# Fitting a nanobody to a Gnk2-homologous domain

The target is the Gnk2-homologous domain of Arabidopsis thaliana putative cysteine-rich repeat secretory protein 20: YLQHKCIVSEGKYQPGSVYEKNLNIIIRASSAGDFRSGFDLVFRGKGSNFVTLMYQCRGDSYWSRCRSCYTTALSALRKRCSRNKGGIIWYDQCLMEISSIRN

The starting binder is a nanobody of 124 residues: QVQLQESGGGLVQAGGSLRLSCTTSGFTISTYTLSWFRQAPGEEREFVGAILSGSGFTDYADSVKGRFTISRDNAKNTFYLQMNSLKTEDTAVYYCAKGNGRGYYLDSDRLDYWGQGTQVTVSS

Predicted structure:
């Protein structure tokens, strides 16, 4: 663990909302991805219900270390930035961002 | 060169079943995400469902969830859309489509390759 930031300007989502449904879907989609590439970007929704998840592992990280870092980062980001629409977390092996802003 | 071709469309009675195929060439099927869309006359293309690269995570529009199933056969370079409990509202031209990356499966503007479509007509 190195650092995290909760992006307060993006606001919070309500439990049971369409935003939360979209977030849970992209979490499942990214968890099912191929960690050998060391990067994934998944998004779902439109307008106020738009949500993205991106992660990137170090270029020298094996896929199993990347998957472990992803799992740790996801759990920690959701705990530290509870119900925030945006947040970023950094680890030695990877970084993860969840955001409501389309780029 | 990437090519997609739908087949298996036709006339079917409401409550019936139909399986569409999307035969692919020019890419390794297991490394790409494939989406199914449909378009009724006078309407915009509507997302039906997708199967994402990797372990084969699937996502569906609410209107078809529980009735439609997407699968793939890597040996045949073919994706399938199994449609059960068909309704007259399912009448449309069905398309398979592909883009780059896993994040764009819902966004028709970001899908670069489209098949020509196959007509599905559900009679009452």

The site spans a target helix (Lys21, Ile25, Arg28, Ala29, Ala32), a strand from Asp40 to Arg44, and loop residues Gly33, Gly45, Lys46 and Arg102. Numbering is sequential along each chain and follows no antibody scheme. However plausible, all structures and binding effects here are computed, not measured.

Each candidate is made from, and compared with, the best design so far, called the parent sequence. We begin with a binder that cannot be placed reliably on the target.

## The CDR2 and CDR3 loops

Q: What happens with Gly54→Arg/Tyr104→Arg/Leu106→Met/Arg110→Glu, one edit in the binder's CDR2 and three in CDR3?

A: The set is expected to hurt. It adds two positive charges and reverses another, but neither parent nor candidate has a dependable position on the target, so contacts cannot explain the result.

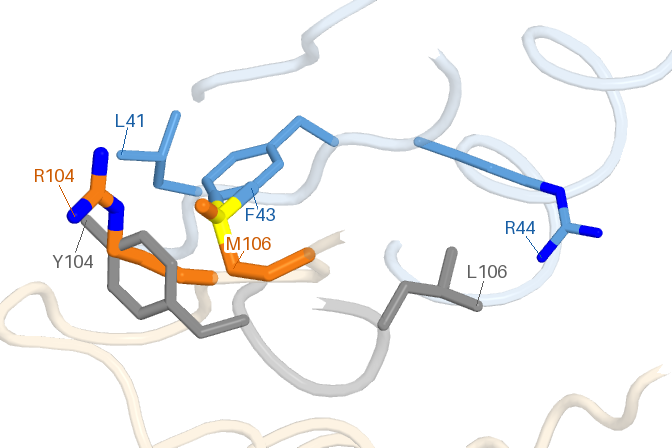
Tyr104→Arg/Leu106→Met is shown with old side chains in gray, new ones in orange, and target Leu41, Phe43 and Arg44 in blue. Here and below, any dashes link polar atoms that lie close in one sampled model; the text counts only contacts that most of the models share.

Q: How does Gly54→Tyr/Asp59→Thr/Arg102→Tyr/Gly103→Val fare?

A: It is a predicted loss. Two flexible glycines gain side chains and two charges disappear. The binding mode stays unresolved, leaving no contact to blame, and the starting design remains the parent sequence.

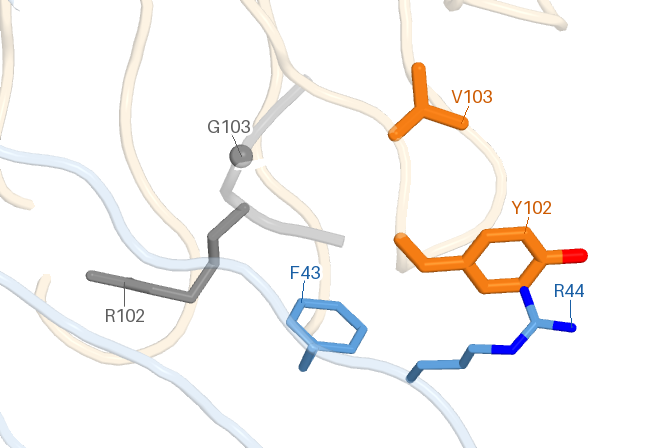
Arg102→Tyr/Gly103→Val appears with target Phe43 and Arg44, the old binder laid onto the new pose.

Q: And Gly103→Ala/Tyr104→Lys/Asp107→Asn, all within CDR3?

A: This candidate is computed to be favorable and becomes the parent sequence. A defined interface emerges, with binder Ala103 resting its methyl group against the hydrophobic target residues Leu41 and Phe43. Binder Lys104 lies along target Asp40 and Val42, forms a salt bridge to Asp40, and makes backbone hydrogen bonds with Leu41 and Phe43, as neighboring strands do in a sheet. Binder Asn107 only grazes target Arg44, Gly45 and Lys46.

Lysine plausibly suits this spot by offering a hydrocarbon stem to the valine and a positive tip to the aspartate, although the three edits share the credit.

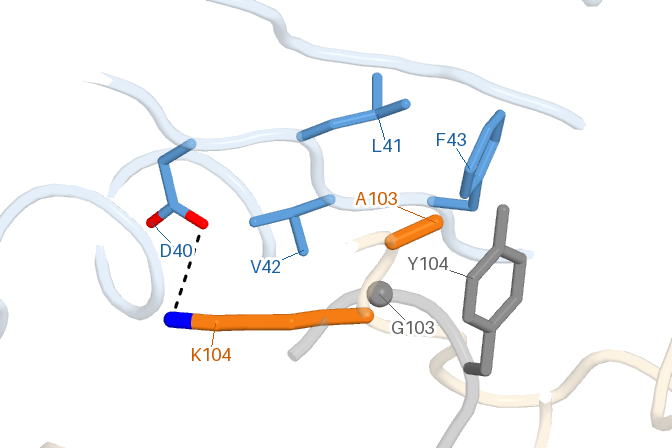
Tyr104→Lys/Gly103→Ala is drawn with target Asp40, Leu41, Val42 and Phe43.

## The flanks of CDR3 and the other loops

Q: What should we expect from Ser30→Arg/Gly99→Pro/Asn100→Asp/Arg110→Gly?

A: The edits are predicted to be tolerated, with no real change, and are not kept. Binder positions 30, 99 and 100 have no lasting target contact before or after. Binder Arg110 presses against the like-charged target Arg102, which Gly110 scarcely reaches.

Elsewhere, binder Ser108 gains a hydrogen bond to the backbone of target Gly45, and binder Asp109 a salt bridge to target Lys46. These may be offset as binder Ala103 and Leu106 lose their packing against target Leu41 and Val42, respectively.

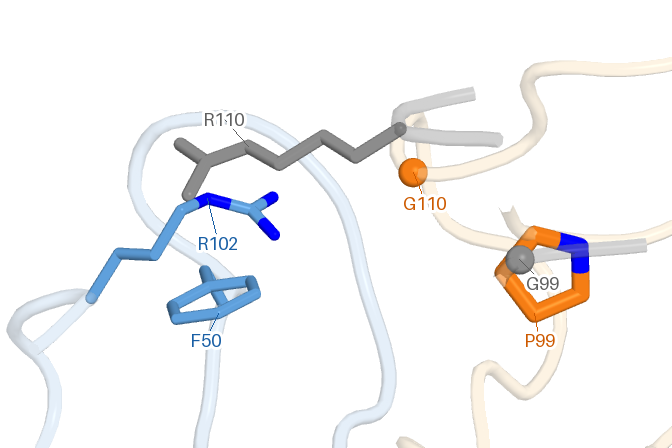
Arg110→Gly/Gly99→Pro is shown with target Phe50 and Arg102.

Q: Where does Phe57→Arg/Arg102→Leu/Tyr105→Ile/Arg110→Ala take us?

A: To a large predicted loss, with no reliable placement left. In the parent, binder Phe57 covers Ile25, Arg28 and Ala29 of the target helix, while binder Tyr105 lies against target Phe43 and Arg102, hydrogen bonding to the latter. Binder Arg102 and Arg110 touch target Phe39 and Arg102, respectively. Removing two aromatic rings and putting a positive charge near target Arg28 could explain the damage, but no edit is isolated.

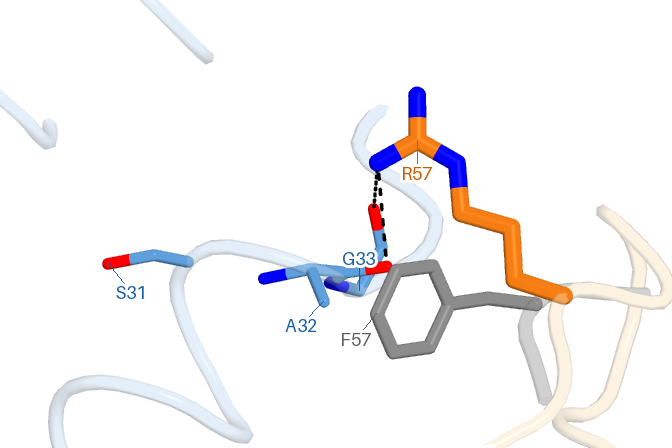
Phe57→Arg appears with target Ser31, Ala32 and Gly33, the old binder laid onto the new pose.

Q: What about Gly99→Pro/Asn100→Asp/Arg102→Tyr/Arg110→Gly?

A: It is expected to help slightly, and all four edits are carried forward. Binder Pro99, Asp100 and Tyr102 make no persistent contact. Position 102 gives up target Phe39, and binder Leu106 gives up target Val42. Gly110 again removes the like-charge pairing with target Arg102, which may contribute, though it brought no net gain in the earlier combination.

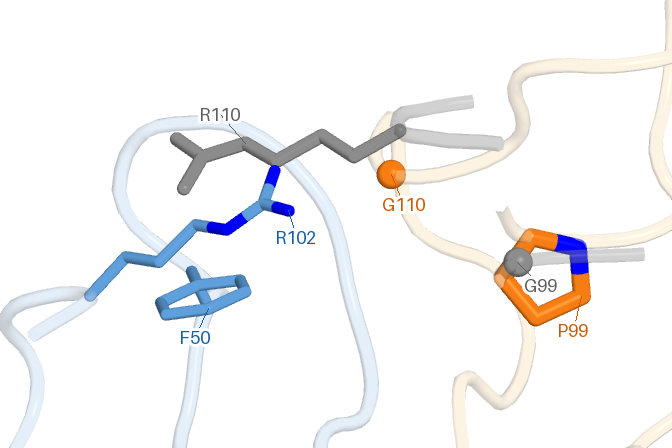
Arg110→Gly/Gly99→Pro is drawn alongside target Phe50 and Arg102.

## Along the target strand and its surroundings

Q: How does the binder respond to Ser55→Leu/Phe57→Val/Lys104→Met?

A: The combination is predicted to be severely damaging, and the complex becomes uncertain. In the parent, binder Ser55 meets target Ala32, and binder Phe57 spans target Arg28, Ala29 and Ala32, a patch that valine would cover less fully. Methionine resembles Lys104 in shape but cannot form its salt bridge to target Asp40. Both the helix and strand contacts may therefore suffer.

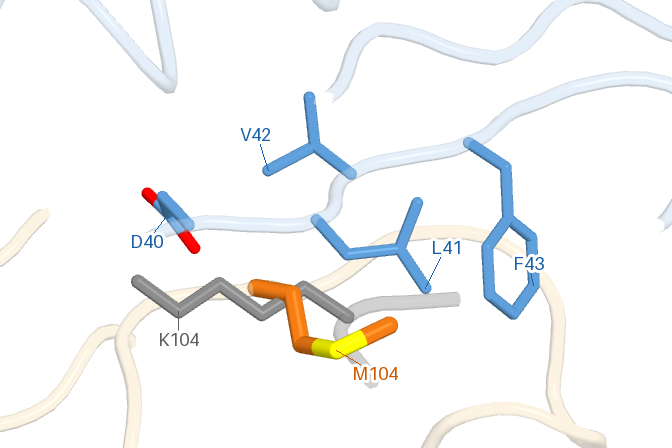
Lys104→Met is shown with target Asp40, Leu41, Val42 and Phe43.

Q: What follows from Ser30→Arg/Gly54→Arg/Tyr102→Gly/Asp109→Glu?

A: It is computed to be strongly unfavorable, again without a trustworthy pose. Of the four binder residues replaced, only Asp109 consistently touches the target, at Lys46, so contacts explain little. Perhaps gaining one glycine and losing another changes the shapes the loops prefer.

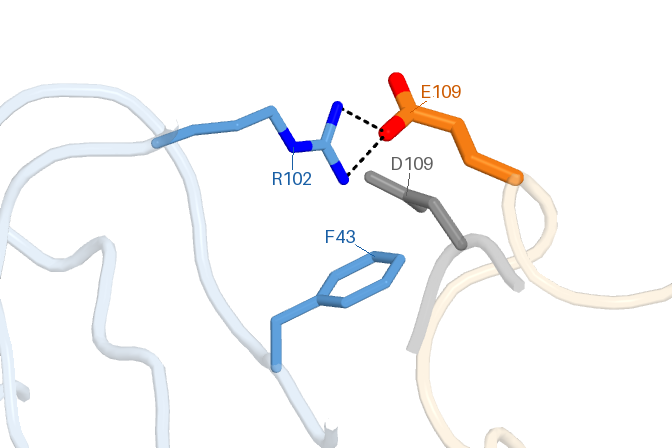
Asp109→Glu appears with target Phe43 and Arg102, the old binder laid onto the new pose.

Q: Which way does Lys104→Arg/Leu106→Met/Asn107→Asp go?

A: This set is expected to hurt. Binder Arg104 keeps the salt bridge to target Asp40 and reaches the backbone of target Ala29, but loses the backbone pairing with target Leu41. Binder Met106 adds packing against target Ile25 and Ile26, and binder Asp107 leans on target Arg44, yet both positions lose their backbone hydrogen bonds to target Gly45.

Binder Phe57 and Asp59 also pick up target Ile25, and binder Asp109 forms a salt bridge to target Lys46. The outcome suggests that backbone pairing matters more than these additions.

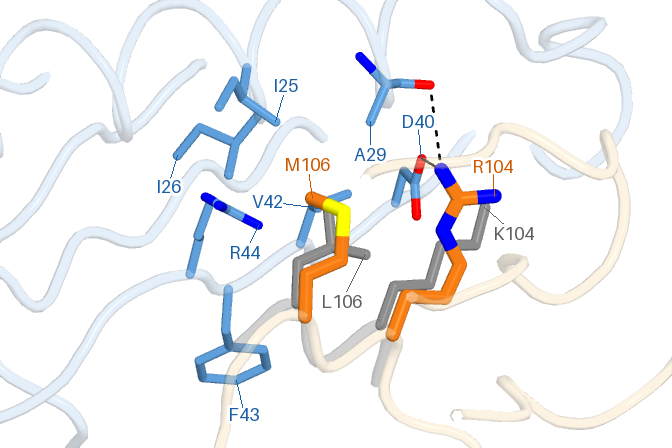
Leu106→Met/Lys104→Arg is drawn with target Ile25, Ile26, Ala29, Asp40, Val42, Phe43 and Arg44.

Q: What does Ser30→Arg/Tyr102→Phe/Asp109→Glu/Gly110→Arg do?

A: Its predicted effect is about neutral, so the parent sequence stands. Binder positions 30 and 102 still lack stable contacts. The longer Glu109 adds a salt bridge to target Lys46, and the restored Arg110 settles against target Phe50, while binder Lys104 loses some packing with target Asp40. Once more, a bridge to Lys46 comes without an overall gain.

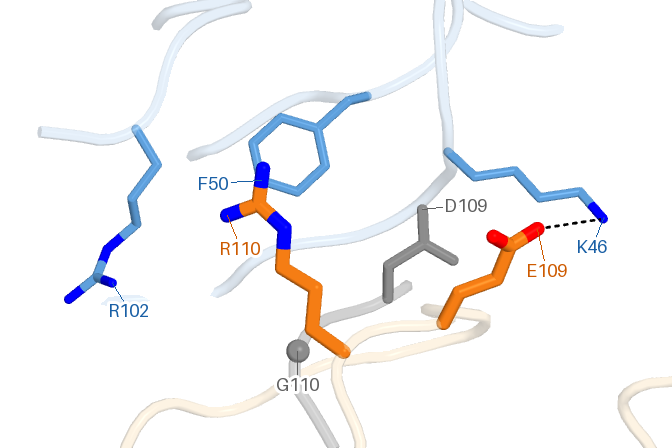
Asp109→Glu/Gly110→Arg is shown with target Lys46, Phe50 and Arg102.

## CDR2 at the helix, CDR3 at the strand

Q: What is the effect of Leu52→Val alone, in CDR2?

A: It brings a large predicted gain and joins the parent sequence. Binder Leu52 touches target Ala29, whereas the shorter Val52 has no regular target contact. The credit belongs to this edit, but contacts do not reveal why. One possibility is that the smaller, beta-branched side chain lets the neighboring loops sit more comfortably on the target.

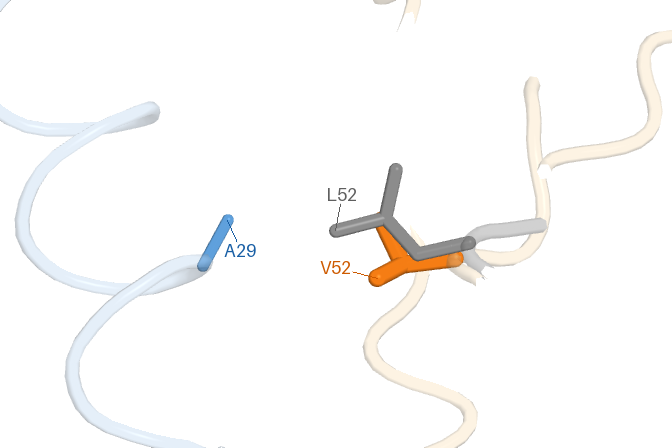
Leu52→Val is drawn with target Ala29.

Q: And Lys104→Arg by itself?

A: It is predicted to be highly damaging. Binder Lys104 combines packing, backbone pairing and the salt bridge to target Asp40, and with arginine the binder can no longer be placed with confidence. Positive charge alone is evidently insufficient. The broad, flat guanidinium group may fit poorly along the strand, consistent with the losses in both earlier candidates carrying Arg104.

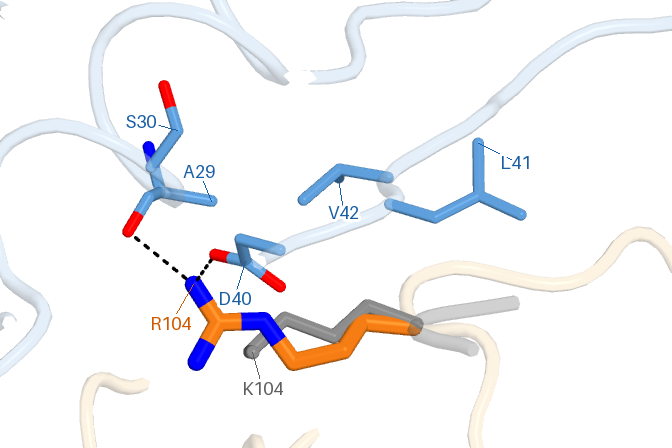
Lys104→Arg appears with target Ala29, Ser30, Asp40, Leu41 and Val42.

Q: How does Ser55→Leu fare on its own?

A: The edit is computed to be unfavorable. Binder Ser55 sits against target Ala32, while leucine only brushes Ala32, Gly33 and Asp34. Binder Asp109 gains a backbone hydrogen bond to target Arg102, but binder Asp62 loses its salt bridge to target Lys21. The extra bulk may shift the binder on the helix.

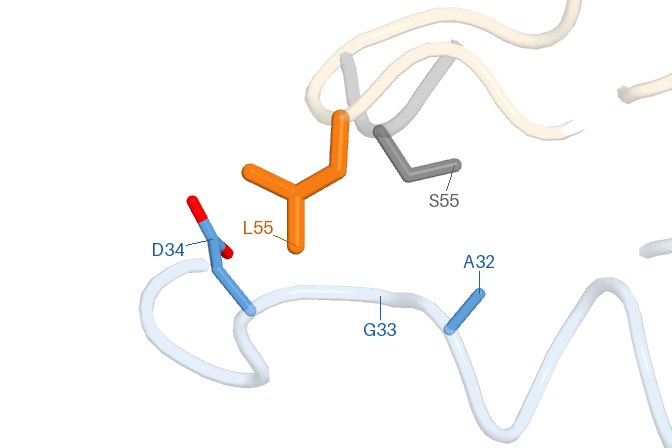
Ser55→Leu is shown with target Ala32, Gly33 and Asp34.

Q: What comes of Thr31→Leu/Ala103→Gly/Asn107→Asp?

A: It is expected to hurt badly, and no dependable pose survives. Binder Thr31, in CDR1, has no firm contact to lose. Gly103 lacks the methyl group that meets target Leu41 and Phe43, and Asp107 puts a charge on a residue whose backbone pairs with target Gly45. Either reversion could matter, though Leu31 cannot be excluded. Keeping Lys104 does not guarantee the interface.

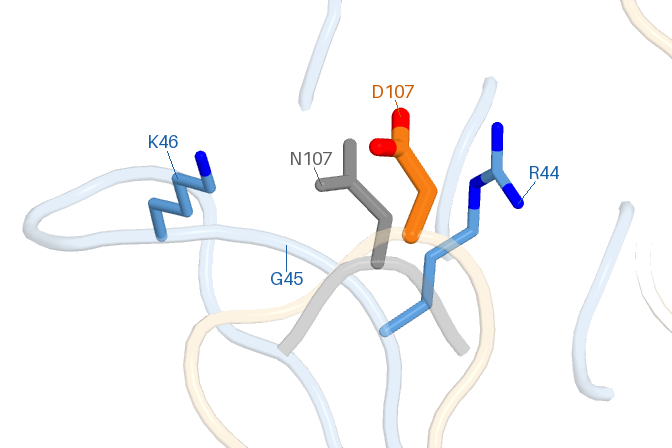
Asn107→Asp is drawn with target Arg44, Gly45 and Lys46.

## The whole interface

The best design carries Leu52→Val/Gly99→Pro/Asn100→Asp/Arg102→Tyr/Gly103→Ala/Tyr104→Lys/Asp107→Asn/Arg110→Gly. It is a large predicted gain over the start, with an interface modelled at moderate confidence.

Its sequence is: QVQLQESGGGLVQAGGSLRLSCTTSGFTISTYTLSWFRQAPGEEREFVGAIVSGSGFTDYADSVKGRFTISRDNAKNTFYLQMNSLKTEDTAVYYCAKPDGYAKYLNSDGLDYWGQGTQVTVSS

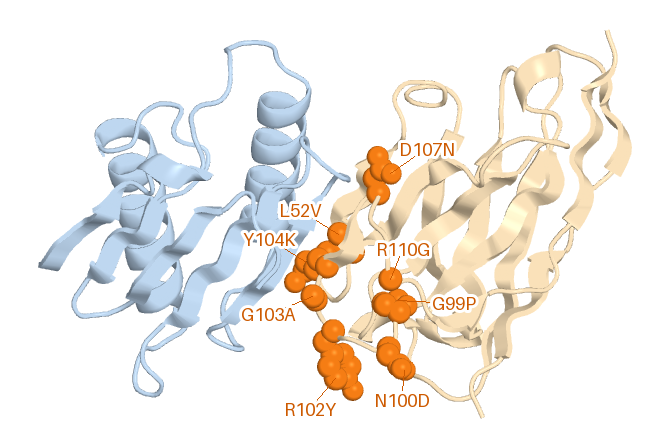
The final complex shows the target in pale blue, the binder in pale orange, and side chains that differ from the start as orange spheres.

The predictions favor a CDR3 that pairs its backbone, through binder Lys104, Leu106 and Asn107, with target Leu41, Phe43 and Gly45. They favor lysine specifically at 104, facing target Asp40 and Val42, flanked by a small hydrophobic Ala103 and an aromatic Tyr105 against target Phe43. At the helix, they favor a small binder Ser55 and an aromatic Phe57, with valine over leucine at 52. Acidic binder residues Asp59 and Asp62 complement target Arg44 and Lys21.

Single edits support the preferences at 52, 55 and 104, while the others rest on contacts and grouped edits. The predictions argue against arginine at 104, bulk at 55, stripping out the aromatic contacts, and trading backbone pairing along the strand for extra side-chain contacts.